Designing a minibinder against YebG

The target is YebG, a small protein from Gammaproteobacteria. The site spans a helical surface, a nearby strand and the adjoining loops.

Target sequence: MSITPMWRVDRDGTMFADKKSAEAHDKMLELAENFGQLLESRFEMDEKLAENIGLLLSQNKETLLRALKGKPELLLTIDHAENSDEASETPDQPEKRTLAAV

The starting minibinder, 93 residues long: DLERLRRLYRRFLRRFNRKFAAVAQGDESLEEAVERLTRLFRRSLRQLRRRVKEIGDDDPDAQEILRKFRRKFIRRLEFIRSRRSRRVRRVVV

Computed backbone of the complex, before any changes:
Amino acid sequence: MSITPMWRVDRDGTMFADKKSAEAHDKMLELAENFGQLLESRFEMDEKLAENIGLLLSQNKETLLRALKGKPELLLTIDHAENSDEASETPDQPEKRTLAAV
Amino acid sequence: DLERLRRLYRRFLRRFNRKFAAVAQGDESLEEAVERLTRLFRRSLRQLRRRVKEIGDDDPDAQEILRKFRRKFIRRLEFIRSRRSRRVRRVVV
């Protein structure tokens, strides 16, 4: 039996072979948590929605930094919806609400 | 009533976030941090429970706010502990 050293991120139990990857993941989760806490403190919103928005933003930190530095159109290249939850069939997306918003 | 409770809850979250940020930036011990946050939590929880009694102890939406507030506090404590126990084995580079 061999011993393979690993690095665990305590927040979600994710394991990495190297420390820097584990630290980066922990920092991403911390940022996501803080985004969610900000959103819930200022807006009436569902806890899961705040969590999902926080993750979207923190997972795309590099793109956000570039957008803030003067390329705001880069935000429109963030394709989280296809990565995040395969929402295409889940639901119950209300077509009617989309039309009402127009 | 329920809307006022939700606004009070969000106000307490903002206050709690400010205290949490101060704790995260400070050098105080884990015990001191937990003690300060617990005092804030208990004070805020008493005020929220008073409002829930005014609405009715059996209102499910009001009770959910109390459960959510407690859950957020527990998660904050776990965050502080994780930050203090996030031990990187010192990389000898």

All structures and effects here are computed predictions, untested by experiment. Target residues are labelled as such, and all others are the binder's. Each design is compared with the working design, the best so far.

The first design is K72H+F79H+V88D+R89L. In helix 3, K72 forms salt bridges with target E40 and E47, and F79 rests on target R11 and E30. In the binder's strand, V88 contacts target W7 and E23, and R89 grazes target M6 and W7. The predicted effect on binding is unfavorable. No reliable complex emerges, so the cause is unclear, though D88 may repel target E23.

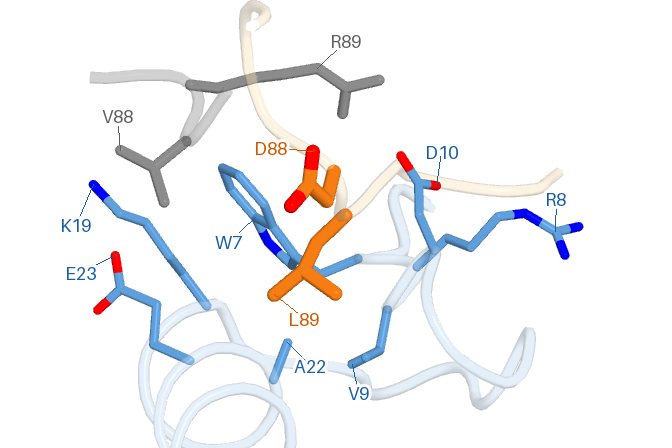
R89L and V88D, overlaid on the earlier pose near target W7 and E23, with old side chains gray, new ones orange and target residues blue. Dashes in these pictures mark polar contacts in a single prediction; only those that persist from model to model count as bonds in the text.

Next comes R14I+R75A+R83H+R89Q. R14, in helix 1, hydrogen-bonds to the backbone of target S41, R75 and R83 pair with target E33 and E30, and R89 makes little contact. Modelled binding weakens. The binder cannot be placed with confidence, perhaps because it gives up four arginines against an acidic surface.

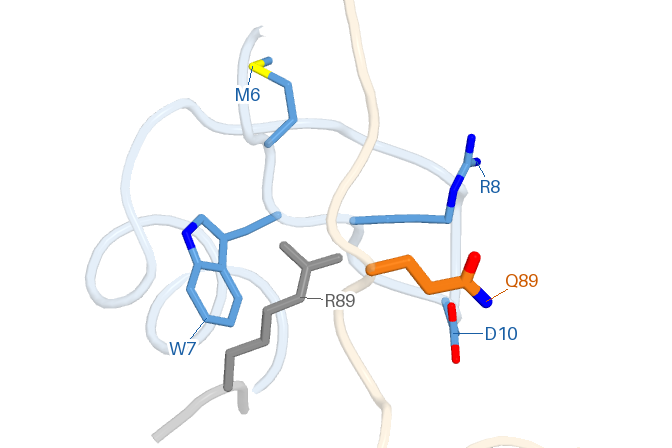
R89Q, overlaid on the earlier pose near target M6, W7, R8 and D10.

Y9K replaces a helix 1 tyrosine that only brushes target E40. It probably improves binding, according to the prediction, and becomes the working design. K9 forms a salt bridge with target E44 as R6 loses its own, and S82 gains a hydrogen bond to target R11. A positive charge seems to suit this acidic neighborhood.

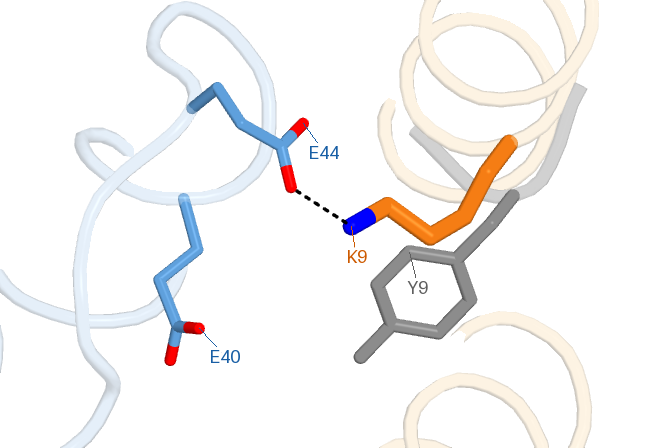
Y9K beside target E40 and E44.

R14M+F79Y changes the arginine lying against target S41 and R42 and the ring covering target R11, E30 and E33. The computed call is unfavorable. Y79 adds hydrogen bonds to target E30 and N34, but M14 cannot bond to the backbone of target S41, and S82 loses its bond too. These losses may outweigh the gains.

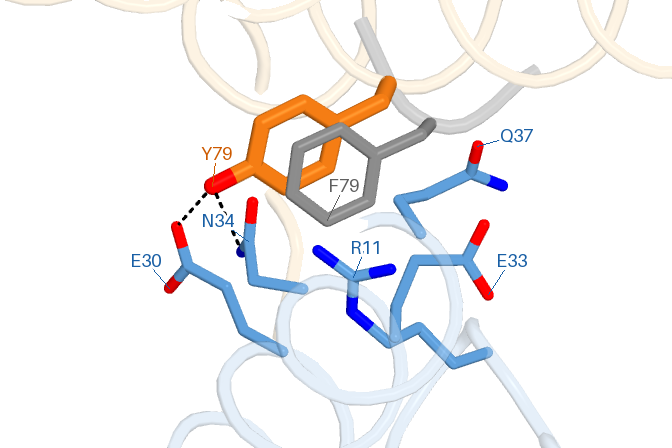
F79Y among target R11, E30 and N34.

In R71A+R75L+R90V+V91M, R71 and R75 start out paired with target E47, and R75 also with target E33. R90 touches target P5 and W7, and V91 target M6, R8 and M15. Predicted binding strength shrinks. The strand keeps its backbone bond to target M6, but A71 and L75 make no lasting contact, suggesting that the salt bridges are missed.

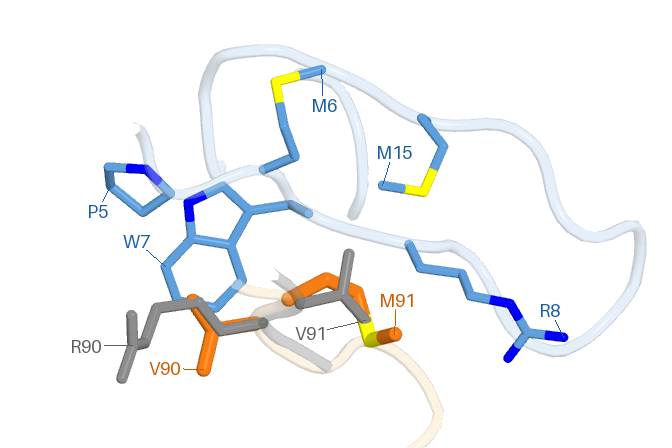
V91M and R90V along target P5, M6, W7, R8 and M15.

V93Q alters the terminal valine, which pairs backbones with target T4 and touches target M6. It is expected to make essentially no difference to binding and is not kept. Q93 only skims those residues, so this tip may contribute little.

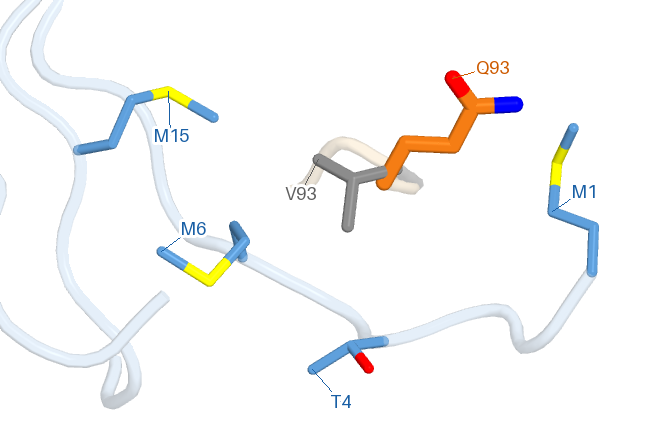
V93Q near target T4, M6 and M15.

L13A+N17G+F20L+R76F edits both contacting helices. L13 leans on target S41, N17 hydrogen-bonds to target S41 and the backbone of target Q37, R76 lies against that glutamine, and F20 has no stable partner. The prediction is strongly unfavorable, with no dependable pose. Glycine removes the side chain that makes N17's bonds and may loosen the helix, though any of the edits could contribute.

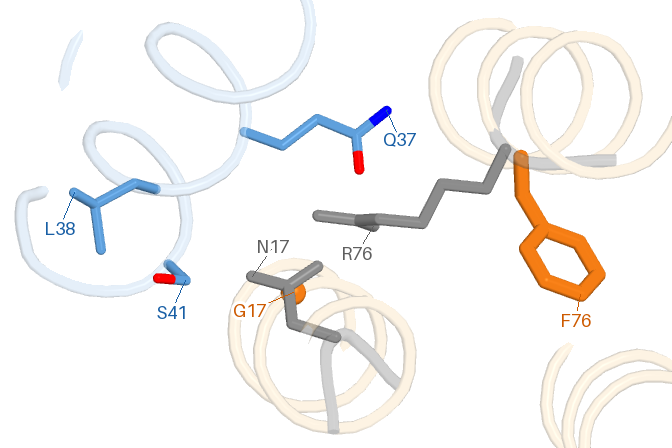
N17G and R76F near target Q37, L38 and S41.

R14Y+K72I replaces the arginine bonded to target S41 and the lysine bridging target E40 and E47. Computed affinity falls. Y14 hardly reaches target S41, and I72 touches target E40 without charge pairing. New contacts elsewhere apparently fail to compensate.

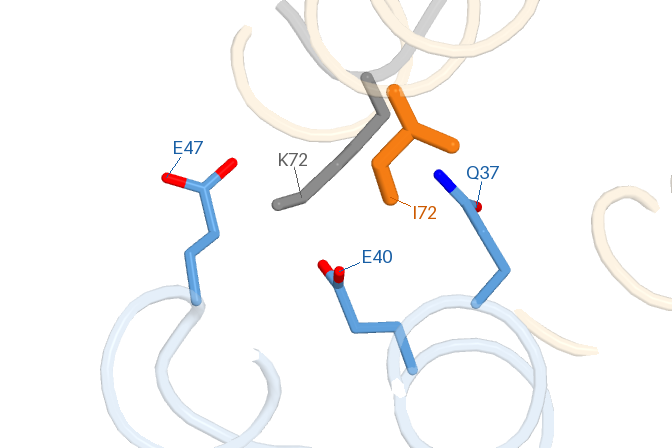
K72I beside target Q37, E40 and E47.

F79W enlarges the ring over target R11, E30 and E33. It probably leaves binding about the same in the model, and is not kept. W79 retains those contacts and adds target N34, so there seems to be room for a larger ring but little reward.

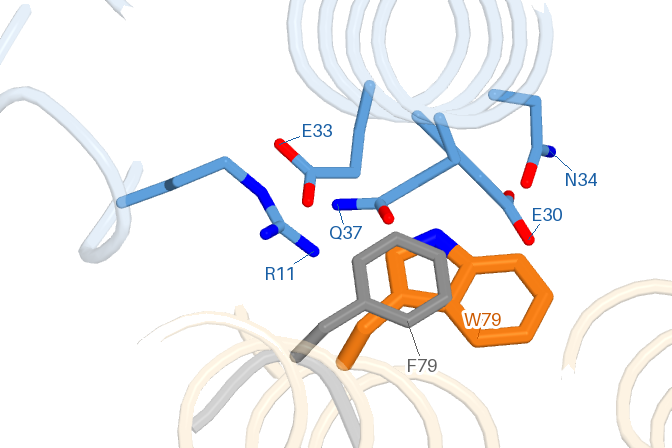
F79W among target R11, E30, E33 and N34.

N17Q lengthens by one carbon the side chain bonded to target Q37 and S41. The predicted call is strongly unfavorable, and no trustworthy complex is found. Since the amide group is unchanged, its exact reach is probably what matters.

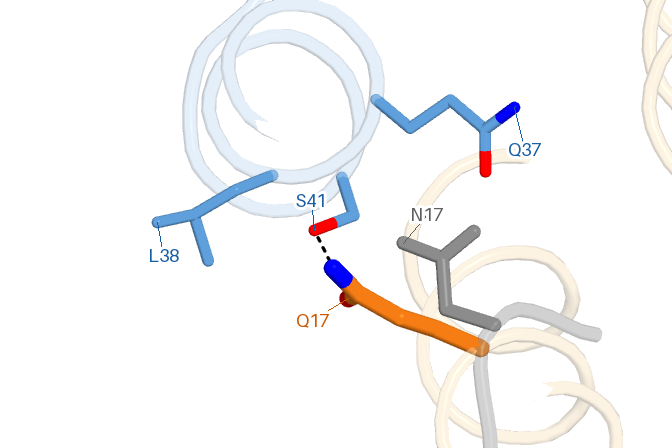
N17Q near target Q37, L38 and S41.

L13K+F79I changes the leucine on target S41 and the ring on target R11, E30 and E33. Modelled binding strength shrinks sharply. K13 touches target E40 and S41, while I79 keeps only target E33. Lost ring coverage, a charge at a packed position, or both could be responsible.

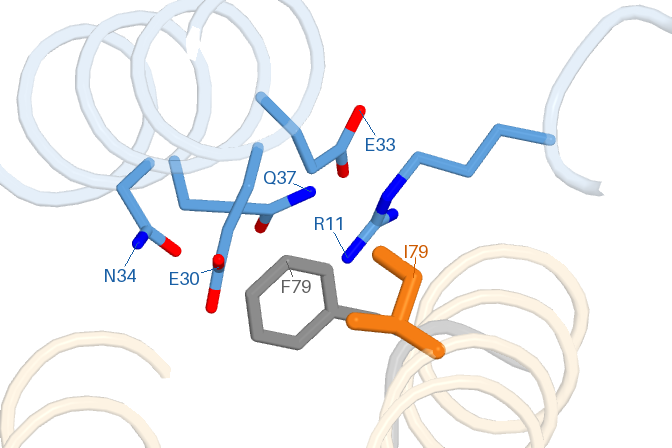
F79I among target R11, E30 and E33.

K72F+S82Y replaces the lysine paired with target E40 and E47 and the serine bonded to target R11. It is predicted to improve binding greatly, and both edits join the working design. F72 lies against target Q37 and E40, while R75 shifts a salt bridge from target E33 to target E40. Y82 nestles against target D10, R11 and D26, hydrogen-bonding to the arginine's backbone and to target D26. The rings plausibly bury more surface while R75 covers the vacated charge pairing.

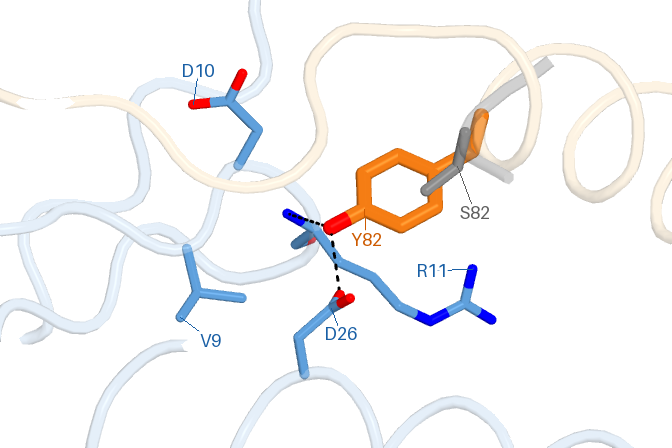
S82Y beside target V9, D10, R11 and D26.

In R6N+R71Y+R87H+V92P, the outgoing R6 touches target E44, R71 pairs with target E47, the loop residue R87 pairs with target D26 and E30, and V92 touches target I3. The computed effect is strongly unfavorable. H87 keeps a backbone bond to target D10, but those salt bridges vanish and P92 loses contact. Lost charge pairs and proline's poor fit in strands are both plausible causes.

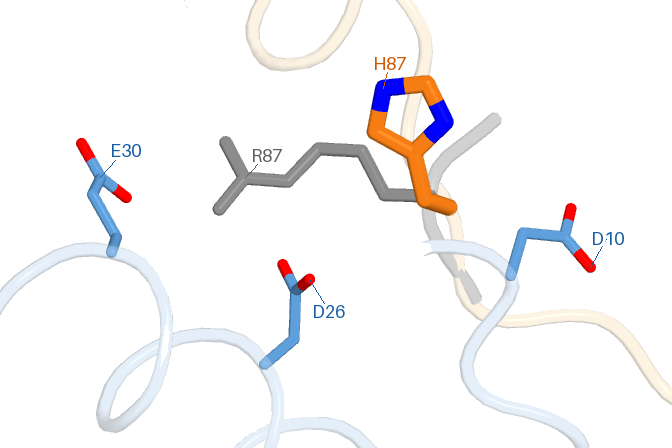
R87H near target D10, D26 and E30.

Y82F+V93M removes the hydroxyl from the tyrosine bonded to target R11 and D26, and replaces a valine now only grazing target T4, M6 and M15. Predicted affinity drops. M93 settles against target M6 and M15, while F82 loses both hydrogen bonds. The hydroxyl is the likelier explanation, since position 93 tolerated glutamine.

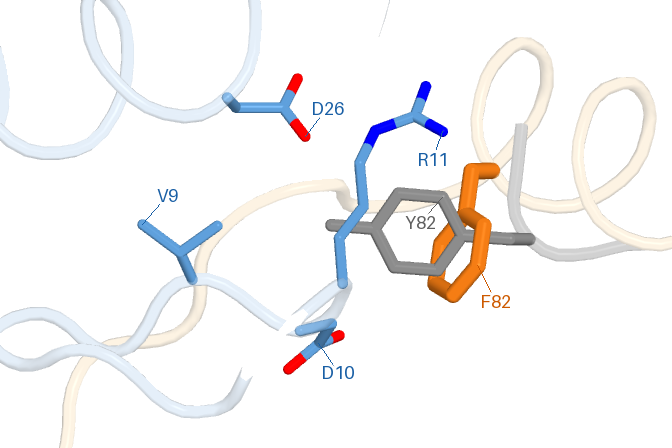
Y82F beside target D10, R11 and D26.

R6Q+L13M+F16M+K19L lies wholly in helix 1, where R6 touches target E44, L13 touches target S41, and the other two have no persistent partner. It is expected to improve binding, and all four edits are carried forward. Q6 and M13 keep the same partners and M16 and L19 gain none, so the contacts do not explain the improvement.

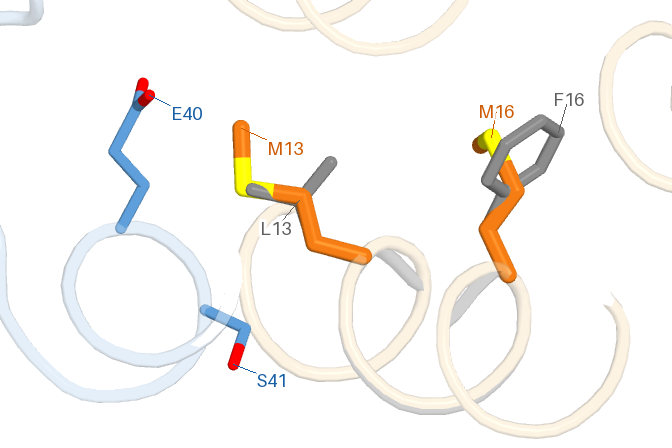
L13M and F16M with target E40 and S41.

P60A+R76S changes a helix 3 proline with no regular target contact and an arginine that bonds to target N34 and touches target Q37. The predicted call is neutral, and the working design stands. S76 hydrogen-bonds to target Q37, which may offset the loss.

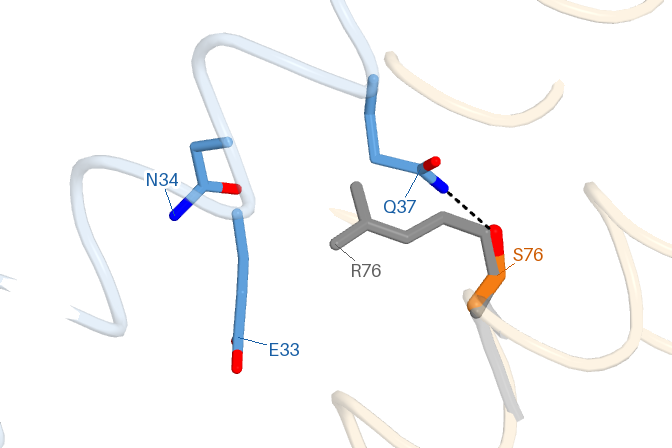
R76S near target E33, N34 and Q37.

K9L+F72R replaces the lysine paired with target E44 and the ring on target Q37 and E40. Computed binding strength shrinks. R72 forms salt bridges with target E40 and E47, but L9 loses contact, and the bridges from R10 to target E44 and R75 to target E40 disappear. The new arginine may merely compete with its neighbor for a partner.

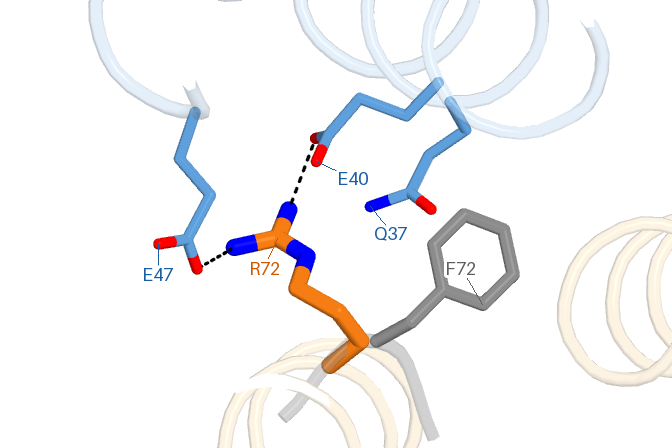
F72R beside target Q37, E40 and E47.

The best design overall is R6Q+Y9K+L13M+F16M+K19L+K72F+S82Y, predicted to bind far better than the start, with a confidently modelled interface.

Its sequence: DLERLQRLKRRFMRRMNRLFAAVAQGDESLEEAVERLTRLFRRSLRQLRRRVKEIGDDDPDAQEILRKFRRFFIRRLEFIRYRRSRRVRRVVV

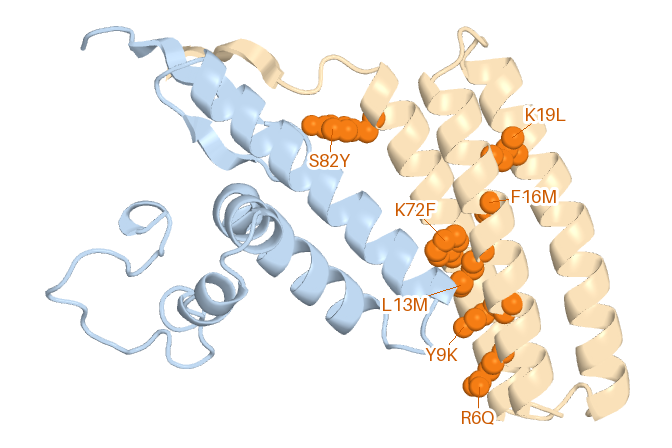
The final complex, with the target pale blue, the binder pale orange and side chains that differ from the start as orange spheres.

Against this target, the predictions favor positive side chains facing the acidic residues: K9, R10 and K68 at target E44, R71 and R75 around target E40 and E47, and R83 and R87 around target D26 and E30. Among these charges they favor aromatic rings, with phenylalanine or tryptophan at 79, and F72 together with a hydrogen-bonding Y82. Near target Q37 and S41, helix 1 does best with asparagine at 17 and, less certainly, arginine at 14 and leucine or methionine at 13. The binder's valine-rich strand pairs its backbone with target T4, M6 and R8.

Positions 76 and 93 appear more forgiving. The predictions argue against lengthening N17 and, on the evidence of combined edits, against removing several salt bridges at once, losing the ring at 79 or the hydroxyl at 82, or putting aspartate or proline into the strand.